The target is the B5 domain of the phenylalanine--tRNA ligase beta subunit from Anaeromyxobacter dehalogenans.

Target sequence: VASPEVRMRWDRPAQVLGMPVSREDARRILLSLGFEERASDGDAVSFGVPSWRVDVSIEEDLVEEIVRTLGYDAIPE

Starting antibody Fv, with each chain numbered sequentially: VH: QITLKESGPTLVKPTQTLTLTCTFSGFSLNTPGTEVSWIRQPPGKALEWLALIWHKNVKVNNPSLKSRLTVTKDTSKNQVVLTMTNMDPVDTATYYCARGHLGGDDDYWGQGTLVTVSS VL: DIQMTQSPSSLSTSVGDRVTITCRASQGISSSLAWYQQKPGKAPKLLIYEANKLQSGVASRFSGSGSGTDFTFTISSLQPEDVATYFCQQRYDYPRTFGQGTKLEIK

The predicted pose of the binder on its target:
């Protein structure tokens, strides 16, 4: 059985957060949480959802993970 | 005080595997948002980004190097290791490791080590 | 890969002059651009991150501007210690890529 995929527009995290979010940051955050990068079409990317994340099914779920992680990992020490 | 230092061989023969160690102090790769990158600079040429390793073992390699690169870490020794297979004279360069942060600030580089690939 | 094109490739000017270096990305990179200074035999030093943010400890005569594809680095009043090669770097998408550099000299 193939893993579920969720498509996310690359500019969506920045739109939600109200500040710039690079593709690097979005990509490495989701990878660090167990998501798997799949196809990309220039403006968007699909991520495979790890089997234990039954709570992730739509774009906004991925965006939420990115925004939450930026709040923790971007805070200066 | 944050410092990084590259160590390893300075002369390598074509086809050999290069192993470089970045030893650092003043930070931990377990700190959220922290990364270590490898960058090289051929003499008189532009910088070329090679790879990074981020906390939680997220690793990204430059795809132009055709999976020749492996980056590993030993957090307990404050070390990151770059392995590059099938060395060629065009790979002659100064190799740097650098610490960066998710926000893009606080970028610190080692002094670099010149690696010459020659028979 | 995102190509970064810098201009000029070299520049010779006088102490006290305003210096401007530009960097163009082959596609939009938002504000994810850094400027580095490199002196001979030394590692690069970060001056500007996120296009226009001054790194801690860097003199205020250095500045950056721009977004999208066109970026500018400025030294408001050139000092003798600013003789170096300057590079831009995009950090928008992997692989990170650098401009070819601008070699700055004093007349």
């Amino acid at each position: 059985v193939a893993s579920p995929e969720v498509r996310m527009r690359w500019d969506r995290p920045a739109q939600v957060l109200g500040m710039p979010v690079s593709r690097e940051d979005a990509r490495r955050i989701l990878l660090s949480l167990g998501f798997e990068e799949r196809a990309s079409d220039g403006d968007a990317v699909s991520f495979g959802v790890p089997s234990w994340r039954v709570d992730v099914s739509i774009e906004e779920d991925l965006v939420e993970e990115i925004v939450r992680t930026l709040g923790y990992d971007a805070i200066p020490e | 005080q944050i410092t990084l230092k590259e160590s390893g061989p300075t002369l390598v023969k074509p086809t050999q595997t290069l192993t470089l160690t970045c030893t650092f102090s003043g930070f931990s790769l377990n700190t959220p948002g922290t990364e270590v990158s490898w960058i090289r600079q051929p003499p008189g040429k532009a910088l070329e980004w090679l790879a990074l390793i981020w906390h939680k073992n997220v690793k990204v390699n430059n795809p132009s190097l055709k999976s020749r690169l492996t980056v590993t870490k030993d957090t307990s020794k404050n070390q990151v290791v770059l392995t590059m297979t099938n060395m060629d004279p065009v790979d002659t360069a100064t190799y740097y490791c650098a610490r960066g942060h998710l926000g893009g600030d606080d970028d610190y580089w080692g002094q670099g080590t010149l690696v010459t690939v020659s028979s | 890969d995102i190509q970064m094109t810098q201009s000029p490739s070299s520049l010779s000017t006088s102490v006290g002059d305003r210096v401007t270096i530009t960097c163009r990305a082959s596609q939009g990179i938002s504000s994810s651009l850094a400027w580095y200074q490199q002196k001979p035999g030394k590692a690069p030093k970060l001056l500007i991150y996120e296009a226009n943010k001054l790194q801690s400890g860097v003199a205020s005569r250095f500045s950056g501007s721009g977004s999208g594809t066109d970026f500018t680095f400025t030294i408001s009043s050139l000092q003798p210690e600013d003789v170096a090669t300057y590079f831009c770097q995009q950090r928008y998408d992997y692989p990170r890529t650098f401009g070819q550099g601008t070699k700055l000299e004093i007349k």

All structures and outcomes described here are computed predictions, and none has been measured in an experiment.

The first variant changes light-chain serine 32 to phenylalanine in CDR-L1, where the serine only grazes target Ser22. Predicted affinity increases greatly, and the variant becomes the incumbent, the design on which further replacements are made. The ring lies against target Pro20, Val21 and Ser22, so the gain probably comes from covering a partly nonpolar loop that serine scarcely reaches.

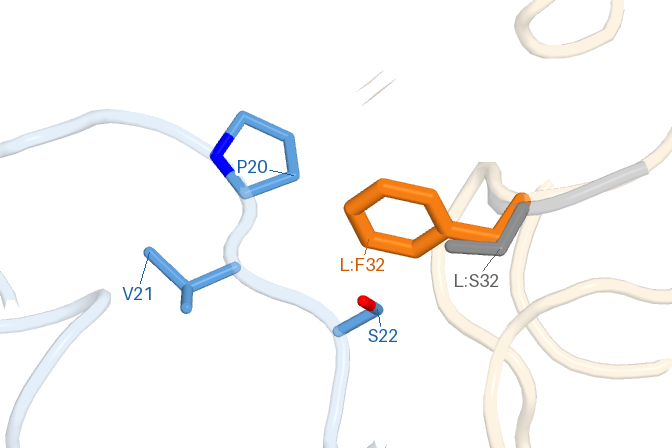
Light-chain serine 32 to phenylalanine, with the old side chain in gray, the new one in orange, and target Pro20, Val21 and Ser22 in blue. Throughout, dashed lines are the polar contacts of just the one model drawn; the description keeps to bonds found in a majority of the models.

In CDR-L3, light-chain tyrosine 94 to serine removes a ring that rests against target Glu24 and Arg27. This variant outperforms the incumbent in silico and takes its place. Ser94 hydrogen-bonds to Glu24, while target Arg28 trades contact with heavy-chain Leu102 for heavy-chain Val60. A short hydroxyl side chain may suit this charged stretch of helix better than a bulky ring does.

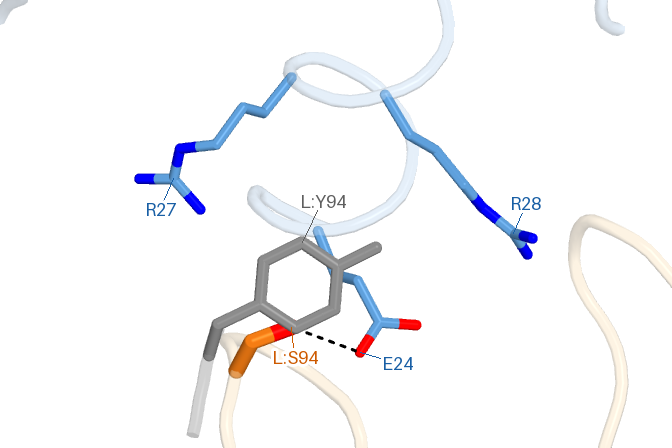
Light-chain tyrosine 94 to serine, beside target Glu24, Arg27 and Arg28.

Heavy-chain glycine 33 to leucine adds a side chain in CDR-H1, where the glycine makes only marginal contact with target Asp73. Computed binding goes down, and glycine stays. The leucine reaches target Thr69, Asp73 and Ala74, but heavy-chain Leu102 loses Asp73. The added bulk may disturb the fit of neighboring loops, or the backbone may need glycine's flexibility.

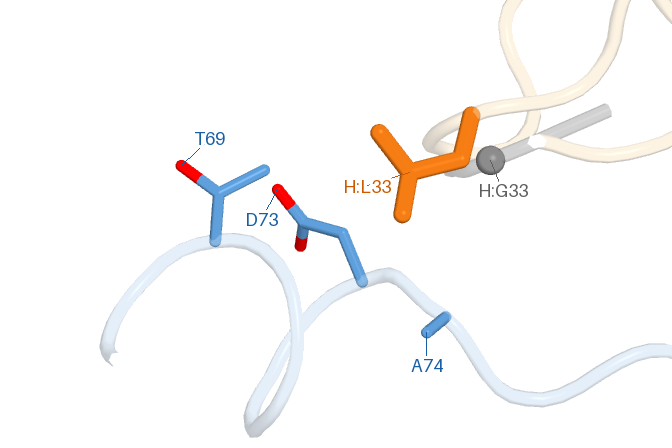
Heavy-chain glycine 33 to leucine, with target Thr69, Asp73 and Ala74.

Light-chain phenylalanine 32 to tyrosine puts a hydroxyl on the ring covering target Pro20, Val21 and Ser22. Predicted binding is sharply reduced, so the incumbent stands. Tyrosine keeps those contacts and hydrogen-bonds to the Val21 backbone, but heavy-chain Trp54, Lys56 and Val58 lose target Arg28, Ser32 and Leu31, respectively. Accommodating the hydroxyl may shift the antibody at a cost that the new bond cannot repay.

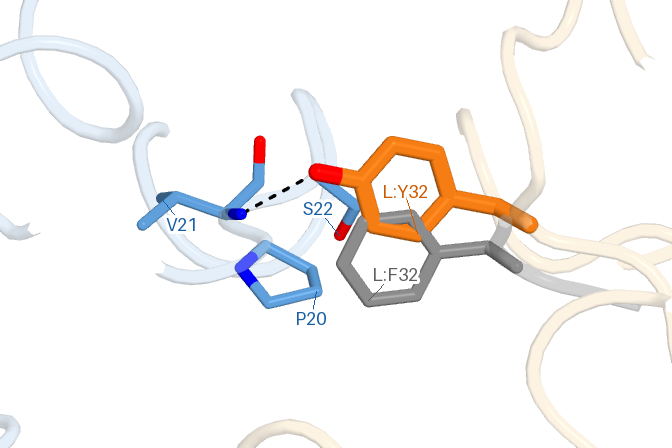
Light-chain phenylalanine 32 to tyrosine, against target Pro20, Val21 and Ser22.

Light-chain serine 94 to threonine adds a methyl group to a hydrogen-bond partner of target Glu24. The replacement is predicted to be neutral and is not carried forward. Threonine makes the same bond, which suggests that either small hydroxyl side chain can serve here.

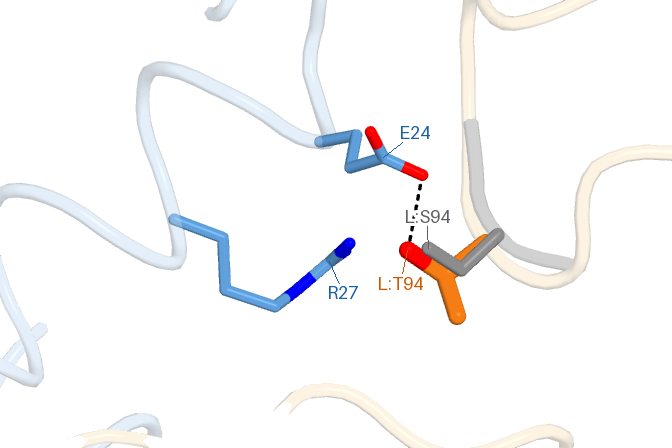
Light-chain serine 94 to threonine, near target Glu24 and Arg27.

Light-chain tyrosine 92 to histidine alters a CDR-L3 residue that lies against target Ser22 and Arg23, hydrogen-bonds to Arg23, and pairs backbone to backbone with target Arg23 and Glu24. Predicted affinity decreases slightly, and tyrosine is retained. Histidine preserves the packing and backbone pairing but loses the additional bond to Arg23. That loss may explain the dip, along with a new close approach between the positive charges of light-chain Arg91 and target Arg28.

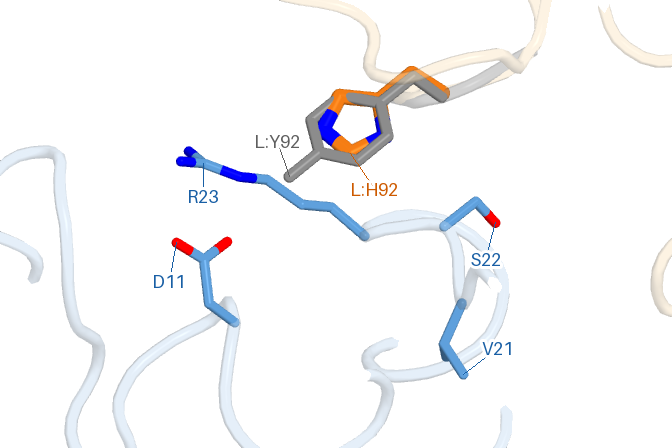
Light-chain tyrosine 92 to histidine, with target Asp11, Val21, Ser22 and Arg23.

Heavy-chain glycine 33 to lysine places a long, charged side chain where glycine just brushes target Asp73. The variant underperforms the incumbent in silico and is set aside. Lysine hydrogen-bonds to the backbone of target Ile75 and Pro76 and touches target Glu77, while heavy-chain Lys56 and Val58 lose target Ser32 and Leu31. As with leucine, making room for a side chain seems to cost contacts elsewhere.

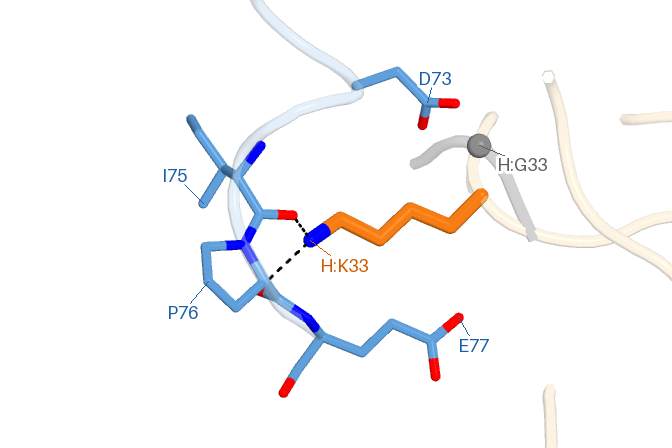
Heavy-chain glycine 33 to lysine, alongside target Asp73, Ile75, Pro76 and Glu77.

Light-chain serine 94 to arginine exchanges the hydroxyl bonded to target Glu24 for a large positive group. The replacement is predicted to be deleterious, so serine remains. Arginine forms a salt bridge with target Glu37, but gives up the Glu24 bond and lies against target Arg27. The lost bond and the repulsion between arginines probably outweigh the bridge.

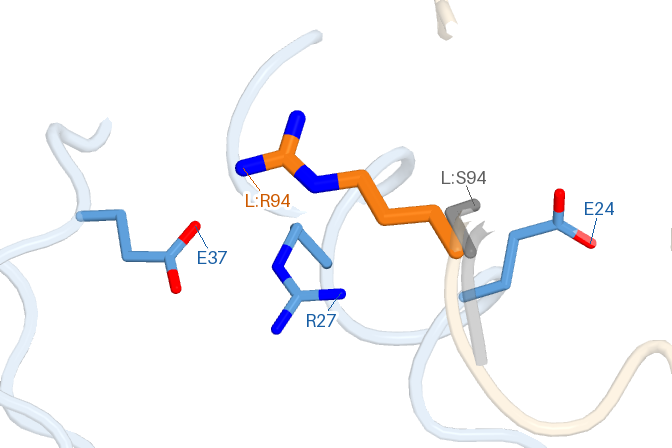
Light-chain serine 94 to arginine, among target Glu24, Arg27 and Glu37.

Light-chain phenylalanine 32 to histidine swaps the ring on target Pro20, Val21 and Ser22 for a smaller, polar one. Computed binding goes down, leaving the incumbent in place. Histidine touches the same residues and hydrogen-bonds to the Ser22 backbone, while heavy-chain Trp54 loses target Ile29. Stripping water from a polar ring may cost more than this bond returns.

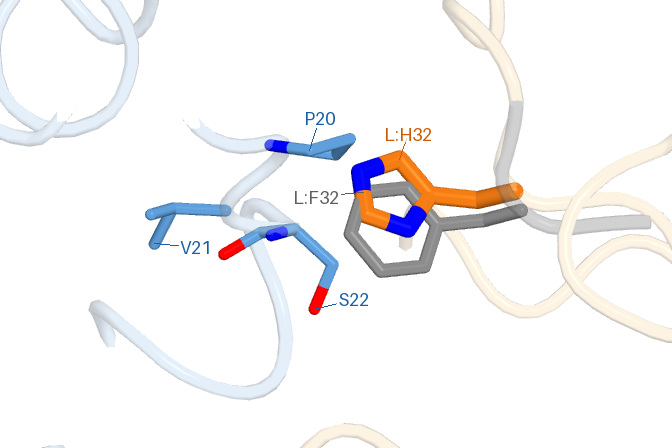
Light-chain phenylalanine 32 to histidine, beside target Pro20, Val21 and Ser22.

In CDR-H3, heavy-chain leucine 102 to isoleucine reshapes a side chain nestled among target Asp25, Ile29, Leu70, Asp73 and Ala74. Predicted binding is essentially unchanged, and leucine is kept. Isoleucine retains these neighbors and adds target Arg28, though some CDR-H2 contacts lapse. This site between helices appears tolerant of different branching.

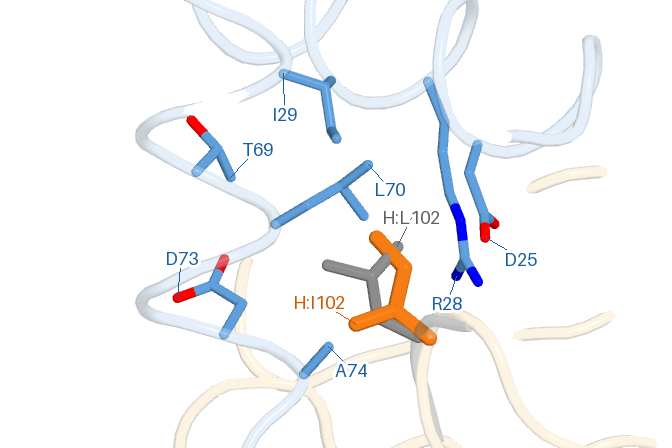
Heavy-chain leucine 102 to isoleucine, with target residues including Asp25, Arg28, Ile29 and Leu70.

Heavy-chain leucine 102 to methionine offers the same cluster of target residues an unbranched side chain. Computed binding holds about level, and the incumbent stays. Methionine touches target Asp25, Arg28, Ile29 and Leu70, but no longer Asp73 or Ala74. Nonpolar contact with Ile29 and Leu70, common to all three side chains, may count for more than exact shape.

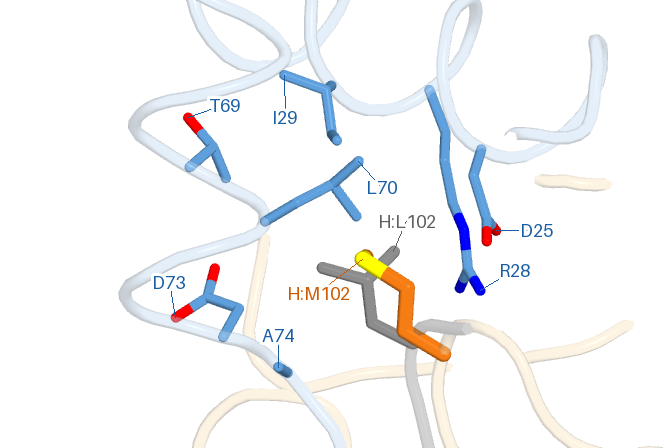
Heavy-chain leucine 102 to methionine, with target residues including Ile29, Leu70, Asp73 and Ala74.

Light-chain glutamine 55 to arginine adds charge at a CDR-L2 position with no persistent target contact. Predicted affinity hardly moves, so glutamine stays. Arginine also fails to engage the target steadily, which probably explains the result despite some reshuffling of heavy-chain contacts.

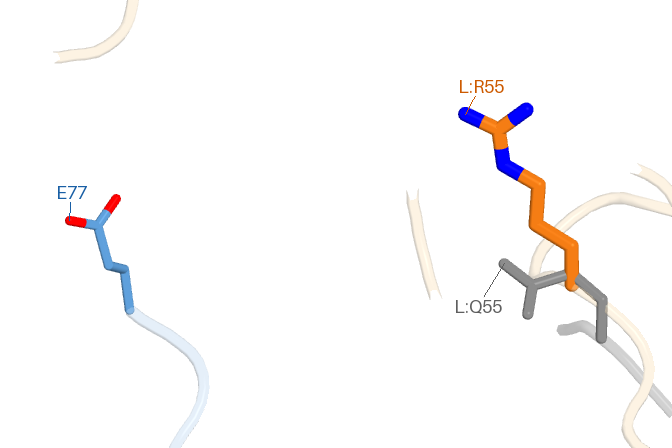
Light-chain glutamine 55 to arginine, shown with target Glu77.

In CDR-H2, heavy-chain valine 58 to aspartate replaces a nonpolar neighbor of target Leu31 and Ser32. The variant roughly matches the incumbent in silico and is not adopted. Aspartate makes no lasting contact, but heavy-chain Asn57 now meets Ser32, and heavy-chain Arg99 forms a salt bridge with target Glu77. Either these gains compensate or the valine contributes little.

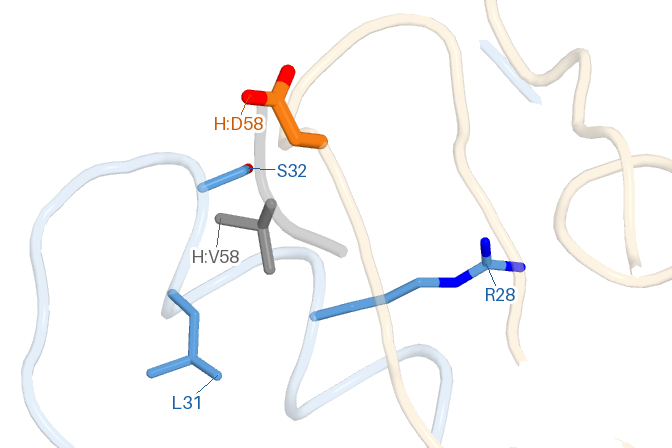
Heavy-chain valine 58 to aspartate, near target Arg28, Leu31 and Ser32.

Heavy-chain histidine 101 to lysine changes a CDR-H3 residue that leans on target Ile75. This replacement is predicted to be neutral, and histidine remains. Lysine finds no steady partner, and heavy-chain Leu102 loses target Asp25 and Asp73, suggesting that these contacts and the one with Ile75 are dispensable.

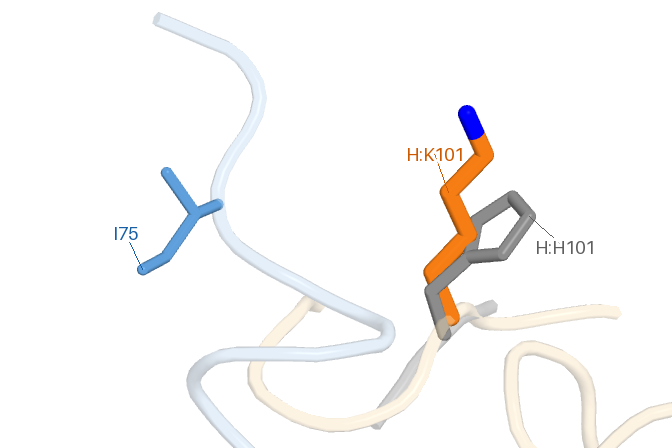
Heavy-chain histidine 101 to lysine, shown with target Ile75.

Light-chain phenylalanine 32 to asparagine substitutes a small amide for the ring spanning target Pro20, Val21 and Ser22. Predicted binding is reduced, and the variant is dropped. Asparagine reaches only Ser22, so the likely cost is the loss of nonpolar contact with Pro20 and Val21.

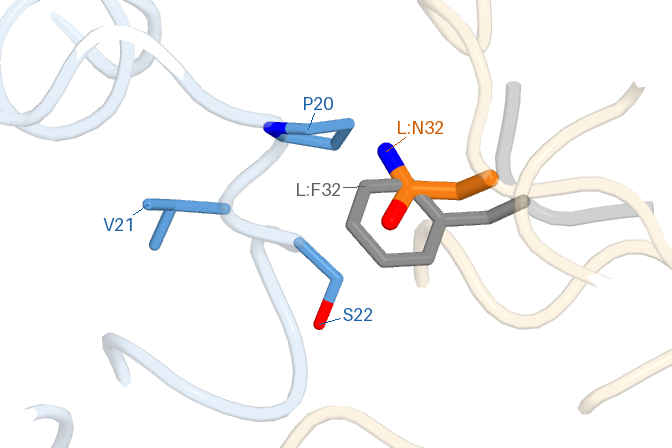
Light-chain phenylalanine 32 to asparagine, with target Pro20, Val21 and Ser22.

Heavy-chain aspartate 107 to histidine removes a negative charge from a CDR-H3 position with no stable target contact. Predicted affinity probably decreases, and aspartate is kept. Histidine makes no stable contact either, while heavy-chain His101 gains contacts with target Ala74 and Pro76, and target Arg28 switches from heavy-chain Val60 to Val58. These changes do not explain the result.

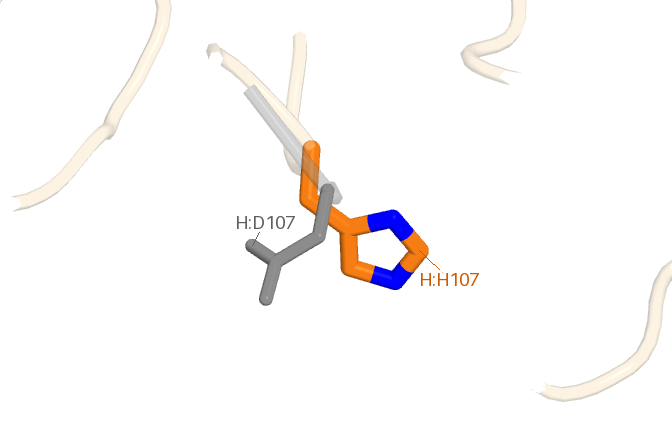
Heavy-chain aspartate 107 to histidine, with no target residue close enough to draw.

Light-chain phenylalanine 32 to isoleucine trades the ring on target Pro20, Val21 and Ser22 for a branched aliphatic side chain. Computed binding goes up slightly, making this variant the incumbent. Isoleucine covers the same residues, and light-chain Glu50 now reaches Pro20 too. The more compact side chain may preserve the nonpolar contact while letting CDR-L2 settle closer.

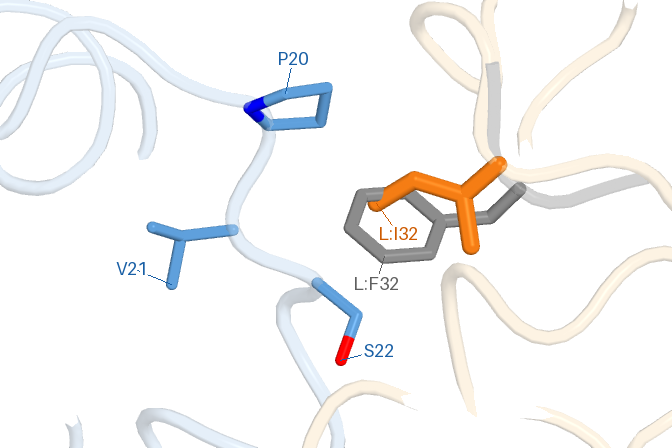
Light-chain phenylalanine 32 to isoleucine, against target Pro20, Val21 and Ser22.

Heavy-chain proline 32 to arginine alters a CDR-H1 residue resting on target Asp73. Predicted binding is about unchanged, so proline stays. Arginine touches Asp73 and hydrogen-bonds to target Tyr72, while heavy-chain Gly33 and His55 gain hydrogen bonds to Asp73. These bonds may only offset the cost of displacing water and giving up proline's rigidity.

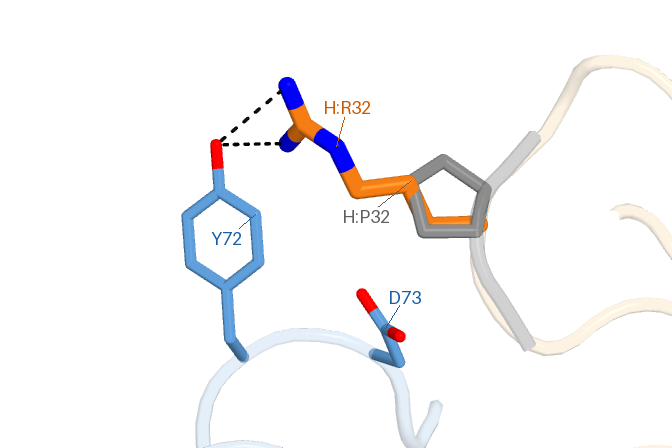
Heavy-chain proline 32 to arginine, beside target Tyr72 and Asp73.

Light-chain isoleucine 32 to tryptophan enlarges the side chain lying on target Pro20, Val21 and Ser22. In silico, the variant underperforms the incumbent, and isoleucine is retained. Tryptophan touches the same residues and heavy-chain Gly33 and His55 gain hydrogen bonds to target Asp73, so the contacts alone do not account for the decline. The indole may be too large, or its polar NH unwelcome.

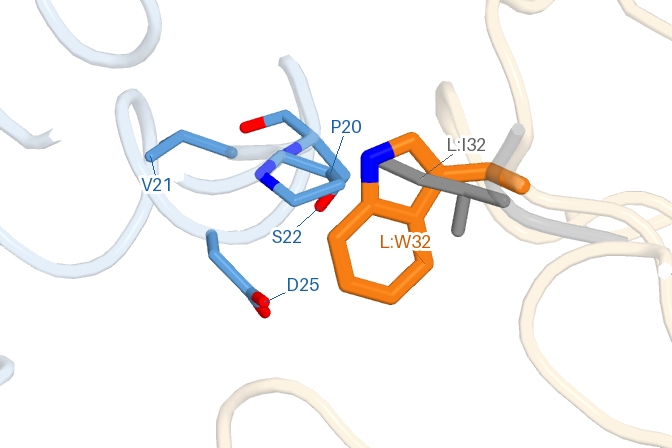
Light-chain isoleucine 32 to tryptophan, with target Pro20, Val21, Ser22 and Asp25.

The best design overall carries two light-chain replacements, serine 32 to isoleucine and tyrosine 94 to serine. Its predicted binding is greatly improved over the start, and its interface is modelled with confidence.

Final design: VH: QITLKESGPTLVKPTQTLTLTCTFSGFSLNTPGTEVSWIRQPPGKALEWLALIWHKNVKVNNPSLKSRLTVTKDTSKNQVVLTMTNMDPVDTATYYCARGHLGGDDDYWGQGTLVTVSS VL: DIQMTQSPSSLSTSVGDRVTITCRASQGISSILAWYQQKPGKAPKLLIYEANKLQSGVASRFSGSGSGTDFTFTISSLQPEDVATYFCQQRYDSPRTFGQGTKLEIK

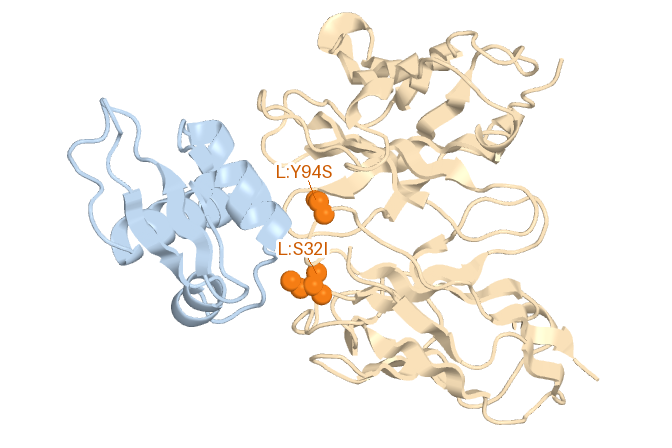
The final complex, with the target in pale blue, the binder in pale orange, and side chains that differ from the start as orange spheres.

Against this target, the predictions chiefly favor a medium to fairly large, wholly nonpolar side chain at light-chain position 32, covering target Pro20, Val21 and Ser22, with isoleucine slightly ahead of phenylalanine. At light-chain position 94 they favor serine or threonine, hydrogen-bonded to target Glu24. Light-chain position 92 pairs with the target backbone and mildly prefers tyrosine to histidine. Heavy-chain position 102 accepts leucine, isoleucine or methionine against target Ile29 and Leu70.

The modelled interface also includes salt bridges from heavy-chain Glu35 and Lys56 to target Arg28 and Asp73, and from light-chain Arg91, Asp93 and Arg96 to target Asp25, Arg27 and Glu24, respectively. Heavy-chain Trp54 lies over target Arg28 and Ser32. No variant replaces these binder residues, so their individual contributions are untested.

The predictions disfavor polar or oversized side chains at light-chain position 32, tyrosine or arginine at light-chain position 94, and leucine or lysine in place of heavy-chain Gly33. At these sites, they favor a side chain of suitable size and polarity over one that merely adds a hydrogen bond or salt bridge.